# Designing a minibinder against a Niallia minor capsid protein

The target is a minor capsid protein from Niallia, or possibly one domain of it.

Target sequence: MDFLDRMLDKLEADVKLFTFVKRGLLAEGNSIAVRSTPTPPNVRYLNNDKLDNYGFQFLVRHKDVLIAENTIQTIYEYLDNKQDVESQDGSFTLVKIDVSTMPNWVGMSGRNEYEYTALFQAELYINGGLQ

Starting binder sequence: HDRDRGRSDDDRDRYEERRRERDQRAAAIVFDLRLKYALEDFAANLDDGRLSAEKTWKDLNAARATLVKASPEDRAEKTVLLEAAYALVAPYLN

This is the structural model for those sequences.
Amino acid sequence: MDFLDRMLDKLEADVKLFTFVKRGLLAEGNSIAVRSTPTPPNVRYLNNDKLDNYGFQFLVRHKDVLIAENTIQTIYEYLDNKQDVESQDGSFTLVKIDVSTMPNWVGMSGRNEYEYTALFQAELYINGGLQ
Amino acid sequence: HDRDRGRSDDDRDRYEERRRERDQRAAAIVFDLRLKYALEDFAANLDDGRLSAEKTWKDLNAARATLVKASPEDRAEKTVLLEAAYALVAPYLN
Repeated sequence: MDFLDRMLDKLEADVKLFTFVKRGLLAEGNSIAVRSTPTPPNVRYLNNDKLDNYGFQFLVRHKDVLIAENTIQTIYEYLDNKQDVESQDGSFTLVKIDVSTMPNWVGMSGRNEYEYTALFQAELYINGGLQ
Repeated sequence: HDRDRGRSDDDRDRYEERRRERDQRAAAIVFDLRLKYALEDFAANLDDGRLSAEKTWKDLNAARATLVKASPEDRAEKTVLLEAAYALVAPYLN
């Protein structure tokens, strides 16, 4: 299931960011990263289809506080209530993306770089593929 | 009878049929959820004095978009529900 990659494809196509989004951890210096976060399984249906919440977190670091803050805010505004992220192989159908933690300041690095974060949940319908 | 067809032909036919059925089932479920959420958000925002025409139309149009992959029967039934939802919200949005 490739939701995170498909979401990043849409984000980076539609939004001008100061750098590419990394999977996992922030790089040194000015950086943007995304990682999955744990969420409990939500619902199962007849025939093994599932309605799951897929959690993910963006982290932004930048030496310019306005760029760090504006970047996480732009990501939030783009993703909030987004419904048009499509799988390439039918592995998921997105219902919607909601923000679970609003953009907020995490702190500063030891190099006077500002770090911001926001957390999201995507509600995904996942076919079991069996009857 | 085409039980004599090659293994790849039979496997392809079964795969394509199952995929179509999965896509149709997903479309129906996602339509219901998106429509439900759109109307719940509309009602809550109306009560709170925070109604947005742009958001409400976007949410309903996102529900409509799922119908491209729905079965013909579901598409007919859910279009009726969608038209009723448009009629319900329209007076409050302008």

Every structure and binding outcome here comes from computation, and none has been measured.

## The first helix and the target's strands

What happens with Arg34Lys in the binder's first helix, where the arginine hydrogen-bonds to target Gln83 and to the backbone of Gln83, Leu94 and Val95? The replacement is predicted to improve binding, and this design becomes the running best. Lysine keeps the bond to the Gln83 backbone and rests against Gln83 and Val95, while binder Val30 gains contact with target Tyr125. The slimmer side chain may let the helix settle, although the contacts alone do not explain the gain.

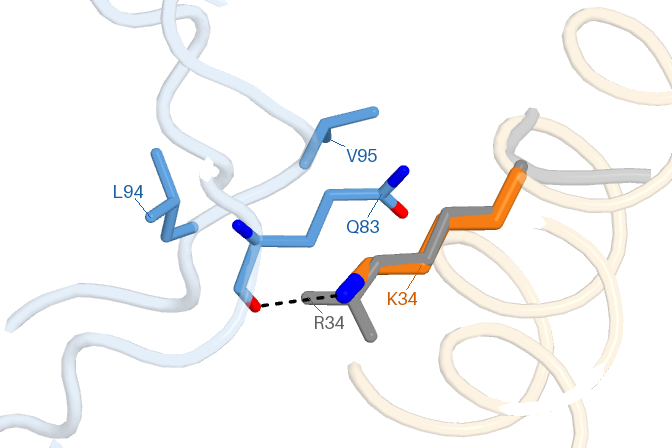
Arg34Lys beside target Gln83, Leu94 and Val95, with the old side chain gray, the new one orange and the target's residues blue. Throughout, dashed lines are the polar contacts of just the one model drawn; the text follows the consensus of the predictions, so the two can differ.

How do Arg19Glu and Arg25Leu fare together, given that Arg19 lies against target Asp89 and Arg25 forms a salt bridge with target Asp49? Predicted affinity is lower. Glu19 finds no lasting partner, and Leu25 only grazes the target's Asn47, Asp49 and Tyr125. Removing positive charge beside two aspartates is a plausible cause, but either replacement could be responsible.

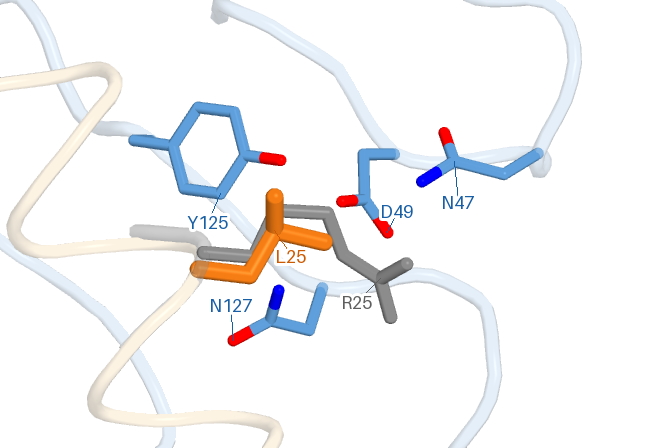
Arg25Leu with target Asn47, Asp49, Tyr125 and Asn127.

Binder Arg22 touches target Asn127 and hydrogen-bonds to the Gly129 backbone, while binder Leu33 sits on target Leu51 and Val95. What follows from Arg22Gln with Leu33Glu? The design is a far poorer predicted binder. Gln22 keeps only the Asn127 contact. Glu33 stays on the hydrophobic pair, bringing its negative charge close to target Glu123. Repulsion and the cost of shielding a charge from water probably contribute.

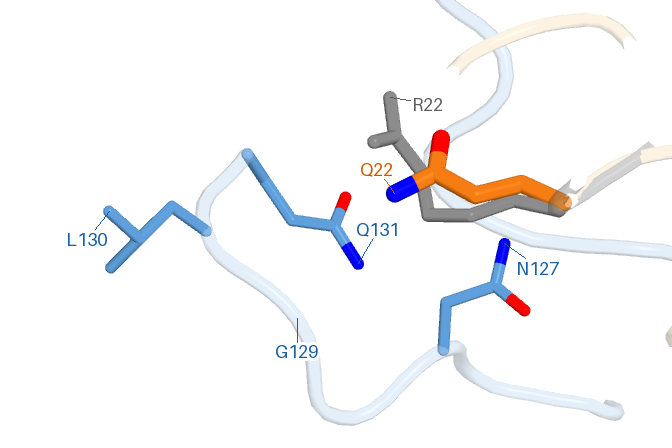
Arg22Gln with target Asn127, Gly129, Leu130 and Gln131.

What about Tyr15His, Val30Pro, Leu33Met and Ala62Arg? Tyr15 has no regular partner, Val30 covers target Thr93, Val95 and Tyr125, Leu33 covers target Leu51 and Val95, and Ala62 meets target Gln83. The set is predicted to be very damaging, and no reliable bound arrangement emerges. Proline is a natural suspect because it interrupts a helix's backbone hydrogen bonds, though its effect is not isolated.

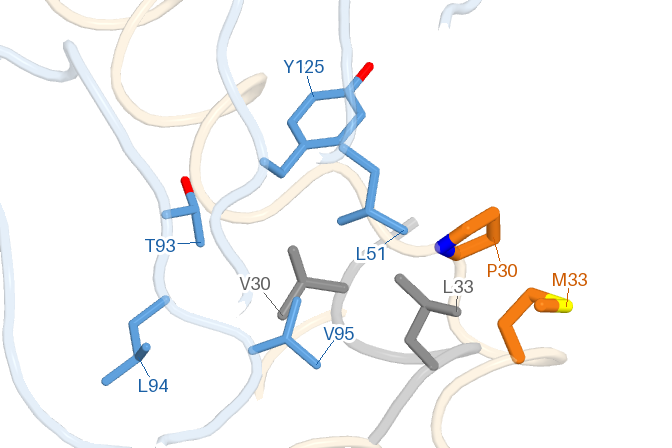
Val30Pro and Leu33Met, laid onto the earlier design's pose, with target Leu51, Thr93, Val95 and Tyr125.

## The surface around target Tyr125 and Val95

Where do Arg22Phe and Ala62Ser lead, when Arg22 reaches target Asn127 and the Gly129 backbone, and Ala62 rests on target Gln83? Predicted affinity is higher, and both replacements enter the running best. Phe22 nestles among the target's Gly90, Phe92, Tyr125, Ile126 and Asn127, and Ser62 adds a hydrogen bond to Gln83. The ring plausibly buries more nonpolar surface while the hydroxyl satisfies a polar neighbor, so the credit cannot be divided.

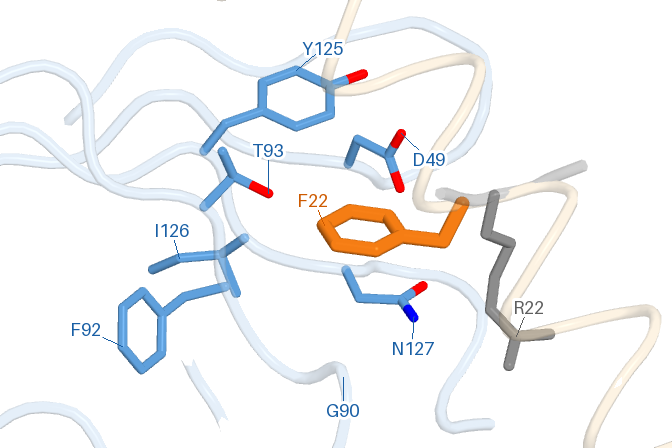
Arg22Phe with target Gly90, Phe92, Tyr125, Ile126 and Asn127.

Binder Tyr37 lies across target Val95, Lys96 and Glu123, hydrogen-bonding to the glutamate. What does Tyr37Trp do? It is predicted to impair binding severely. Tryptophan retains only the Lys96 contact. It lacks tyrosine's hydroxyl and has a wider ring, which suggests that this site depends on a particular shape and a well-placed hydrogen-bond donor.

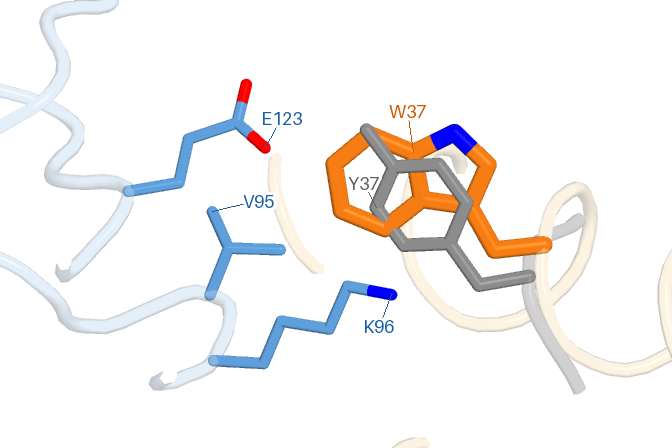
Tyr37Trp with target Val95, Lys96 and Glu123.

How does a design with Tyr15Arg, Ala26Thr, Leu33Trp and Lys34Gln compare? On the target, Tyr15 brushes Asp89, Ala26 touches Thr93 and Tyr125, Leu33 touches Leu51 and Val95, and Lys34 meets Val95 and bonds to the Gln83 backbone. Predicted affinity is much lower, with no dependable placement of the binder. Extra bulk at binder positions 26 and 33 may hold the helix off the strands.

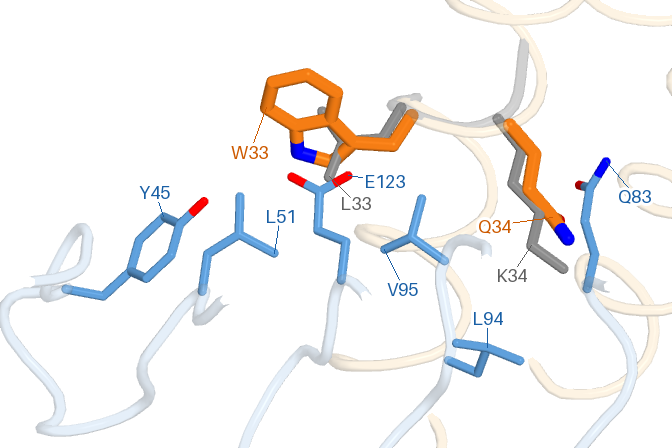
Lys34Gln and Leu33Trp, laid onto the earlier design's pose, with target Leu51, Gln83, Val95 and Glu123.

And Arg19Tyr, Phe22His, Ala26Ile and Ile29Val? Arg19 bonds to the target's Gln88 backbone and touches Gly90, Phe22 fills the site between target Gly90 and Asn127, Ala26 meets target Thr93 and Tyr125, and Ile29 meets target Tyr45 and Tyr125. This is a much poorer predicted binder, whose position on the target is uncertain. Reshaping so much of one helix face probably spoils the fit.

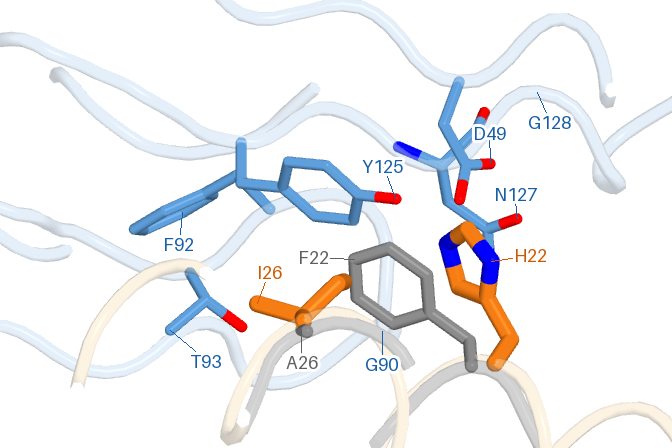
Phe22His and Ala26Ile, laid onto the earlier design's pose, with target Gly90, Phe92, Thr93, Tyr125 and Asn127.

What comes of Arg25Trp alone, where the arginine pairs with target Asp49? It is predicted to be highly damaging, leaving no trustworthy model of the complex. Tryptophan cannot form a salt bridge, and its rigid ring may fit poorly where a flexible chain reached the aspartate.

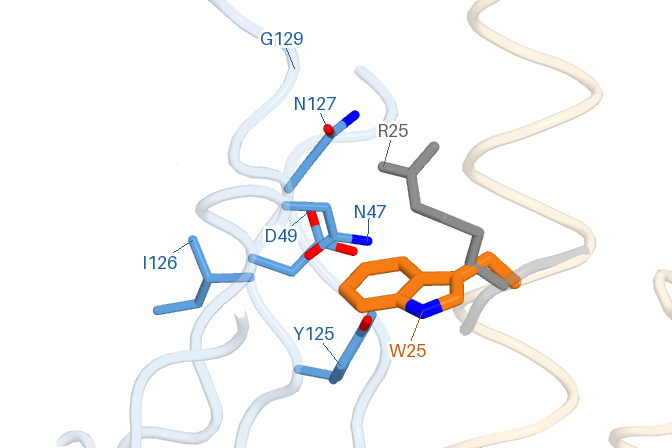
Arg25Trp, laid onto the earlier design's pose, with target Asn47, Asp49, Tyr125 and Asn127.

Binder Ala26 faces target Thr93 and Tyr125, and binder Leu33 faces target Leu51 and Val95. What is the effect of Ala26Asp with Leu33Phe? The pair is predicted to impair binding greatly, and the binder finds no convincing placement. Aspartate may bury a charge where a methyl group sat, and phenylalanine may crowd its neighbors.

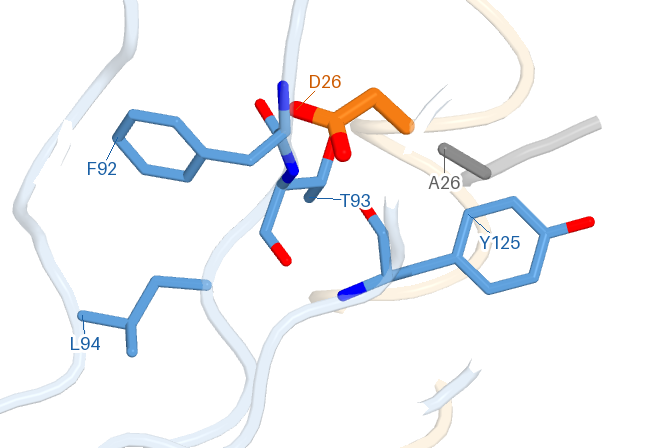
Ala26Asp, laid onto the earlier design's pose, with target Phe92, Thr93, Leu94 and Tyr125.

## The target's loops and the helices facing them

What happens with Ser52Ala, Asp59Asn and Val68Ala in the second helix, plus Thr79Ser in the third? Of the old residues, only Asp59 steadily touches the target, hydrogen-bonding to Asn81 and Gln83. The combination is predicted to be advantageous and becomes the running best. Asn59 keeps the same partners, and the others remain out of contact, so the contacts offer no explanation. A neutral amide might suit this acidic target, or the distant replacements might adjust the binder's fold.

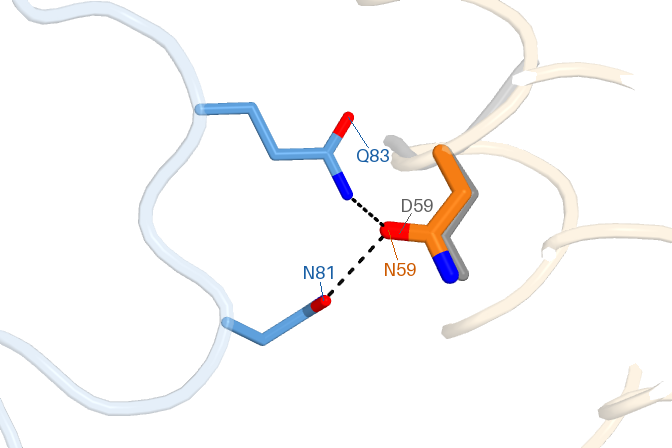
Asp59Asn with target Asn81 and Gln83.

Back on the first helix, Phe22 touches target Gly90, Ser91, Phe92, Tyr125, Ile126 and Asn127. What difference does the hydroxyl of Phe22Tyr make? Predicted affinity is far lower. Tyr22 hydrogen-bonds to the Tyr125 backbone and still touches Tyr125 and Asn127, but loses the remaining contacts. Accommodating the hydroxyl seems to shift the ring out of its seat, at a cost the new bond does not repay.

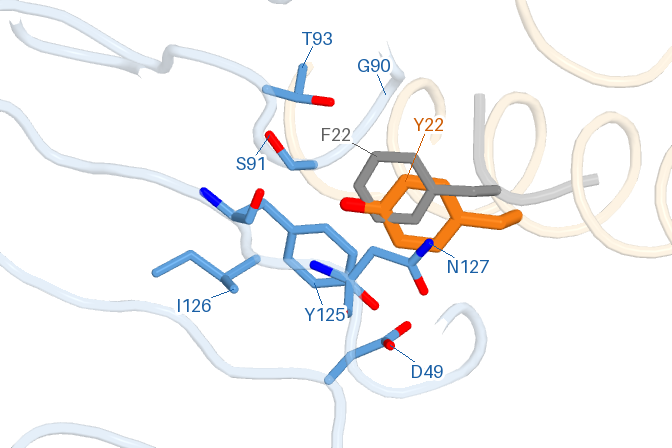
Phe22Tyr with target Gly90, Ser91, Tyr125, Ile126 and Asn127.

How does Ser62His fare, given that the serine touches and hydrogen-bonds to target Gln83? It is predicted to be tolerated, with binding about the same, and the running best keeps serine. Histidine gives up the hydrogen bond but lies against target Gln83 and Asp84. The wider contact may offset the lost bond.

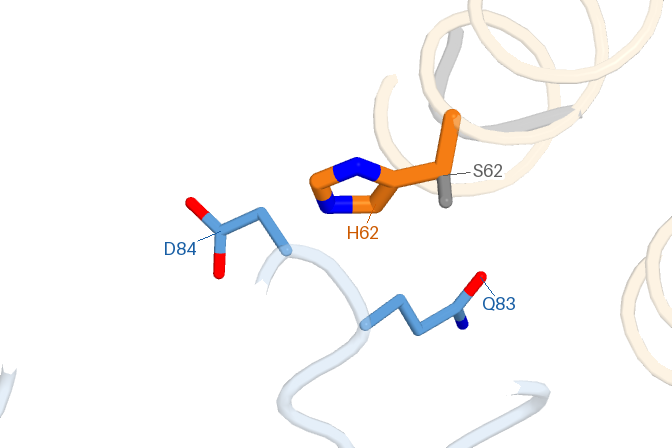
Ser62His with target Gln83 and Asp84.

## Along the length of the first helix

What of Arg19His with Ala26Val, when Arg19 holds the target's Gln88 backbone and Gly90, and Ala26 sits against target Thr93 and Tyr125? The design is a far poorer predicted binder, without a well-defined bound position. Histidine may be too short to reach the loop, and branched valine may be too wide for the gap beside Tyr125.

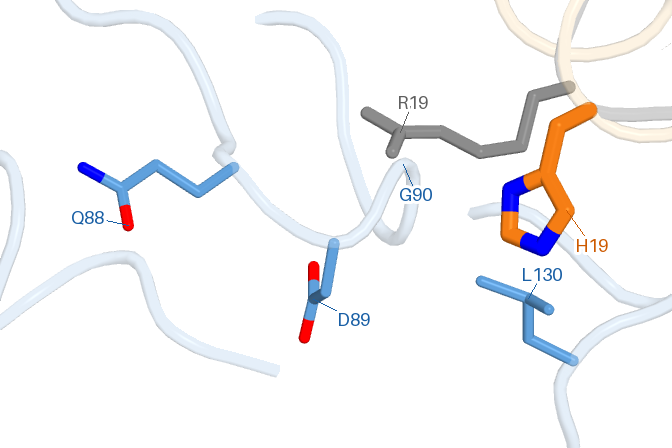
Arg19His, laid onto the earlier design's pose, with target Gln88, Asp89, Gly90 and Leu130.

In the running best, Lys34 now touches only target Val95. What does Lys34Leu bring? It is predicted to impair binding. Leucine touches target Gln83 and Val95, but other contacts disappear: binder Phe22 with target Gly90, binder Val30 with target Tyr125, and binder Asn59's hydrogen bond to Gln83. Branched leucine may nudge the binder out of alignment. Since arginine also ranks below lysine, a slender side chain appears to suit this position.

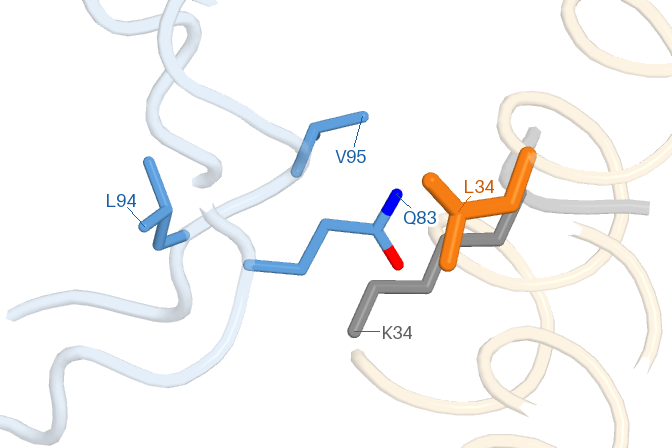
Lys34Leu with target Gln83, Leu94 and Val95.

Now take Ala26Thr, Lys34Leu, Lys55Glu and Asn59Gln: where do they leave the design? On the target, Ala26 meets Thr93 and Tyr125, Lys34 meets Val95, Lys55 skims Asn81, and Asn59 bonds to Asn81 and Gln83. Predicted affinity drops steeply, and the complex cannot be modelled reliably. Lys34Leu alone has a milder predicted cost, so the other replacements probably add to it, perhaps through crowding at binder position 26.

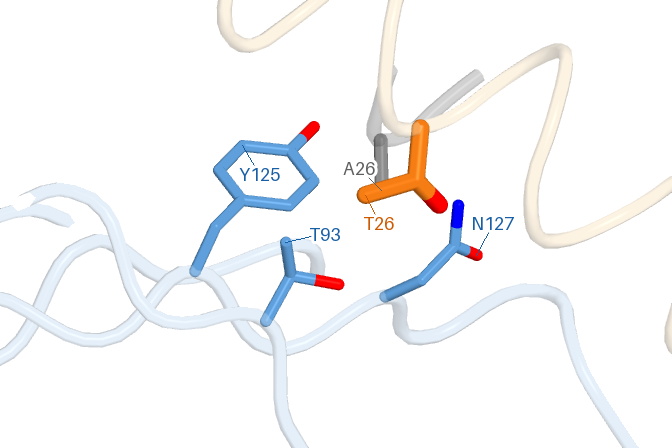
Ala26Thr with target Thr93, Tyr125 and Asn127.

What follows from Arg19Phe, Arg25Glu, Ala26Arg and Tyr37Ile? The old residues hold the target at Gln88 and Gly90, at Asp49 and Asn127, at Thr93 and Tyr125, and at Val95, Lys96 and Glu123, respectively. The set is predicted to be severely damaging and yields no credible bound arrangement. Likely contributors include a negative charge facing Asp49, a long side chain in alanine's space and the lost hydroxyl beside Glu123.

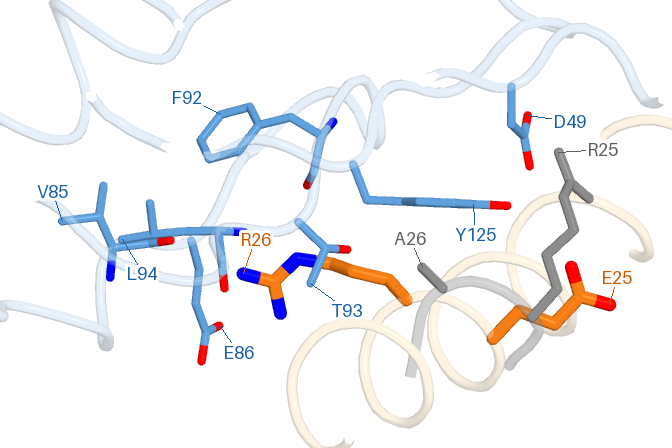
Ala26Arg and Arg25Glu, laid onto the earlier design's pose, with target Asp49, Phe92, Thr93 and Tyr125.

Binder Phe22 is seated between the target's Gly90 loop and Tyr125, and binder Lys34 leans on target Val95. How do Phe22Trp and Lys34Pro perform? Predicted affinity is much lower, and the binder's placement is unresolved. Tryptophan may overfill the site and proline may distort the helix, but their effects cannot be separated.

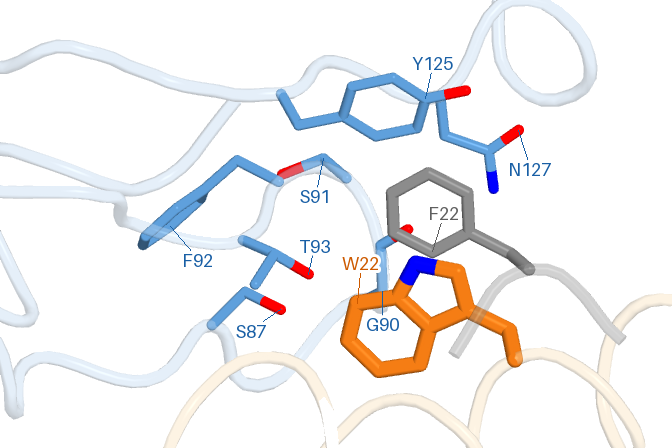
Phe22Trp, laid onto the earlier design's pose, with target Gly90, Ser91, Phe92, Tyr125 and Asn127.

What about Arg25Tyr with Leu33Ile, where Arg25 pairs with target Asp49 and hydrogen-bonds to Asn127, and Leu33 covers target Leu51 and Val95? The pair is predicted to impair binding sharply. Ile33 keeps leucine's partners, whereas Tyr25 merely brushes target Asn47, Asp49 and Tyr125. Binder Phe22 also slips from target Gly90, Phe92 and Ile126 toward Leu130. The lost salt bridge is the likelier cause, consistent with Arg25Trp, though isoleucine may contribute.

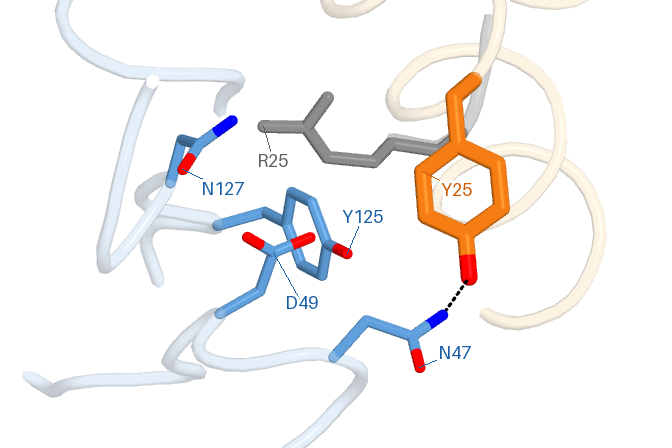
Arg25Tyr with target Asn47, Asp49, Tyr125 and Asn127.

## The whole interface

The best design overall carries Arg22Phe, Arg34Lys, Ser52Ala, Asp59Asn, Ala62Ser, Val68Ala and Thr79Ser. It is a far better predicted binder than the starting design, and its interface is modelled with confidence.

Final binder sequence: HDRDRGRSDDDRDRYEERRREFDQRAAAIVFDLKLKYALEDFAANLDDGRLAAEKTWKNLNSARATLAKASPEDRAEKSVLLEAAYALVAPYLN

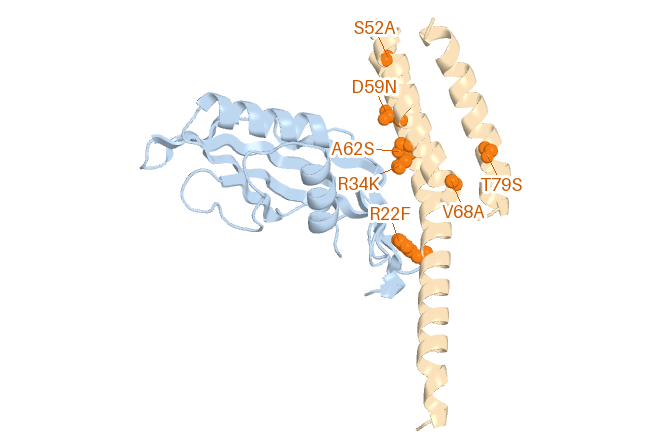
The final complex, with the target pale blue, the binder pale orange and the side chains that differ from the start shown as orange spheres.

The predictions favor a helix lying closely along the target's strands, with a nonpolar center. Phenylalanine at binder position 22 fits between target Gly90 and Tyr125, while binder Ala26, Ile29, Val30 and Leu33 cover target Tyr125, Thr93, Val95 and Leu51. Every design that enlarges Ala26 or alters Leu33 is a much poorer predicted binder, although each includes other replacements too.

Around that center, the predictions favor specific polar partners: binder Arg19 for the target's Gln88 backbone, Arg25 for target Asp49, and Tyr37 for target Glu123, with slender Lys34 beside target Val95. On the second helix, Asn59 and Ser62 bond to the target's Asn81 and Gln83 loop, and histidine serves about as well at 62. Binder Lys69 pairs with target Glu86, but its importance is untested.

The clearest things to avoid, by these predictions, are tyrosine at binder position 22, tryptophan at 25 or 37, and leucine at 34. The combined replacements also argue, less directly, against proline in the first helix, bulk or charge at 26 and 33, and acidic side chains facing the target's own aspartates and glutamates.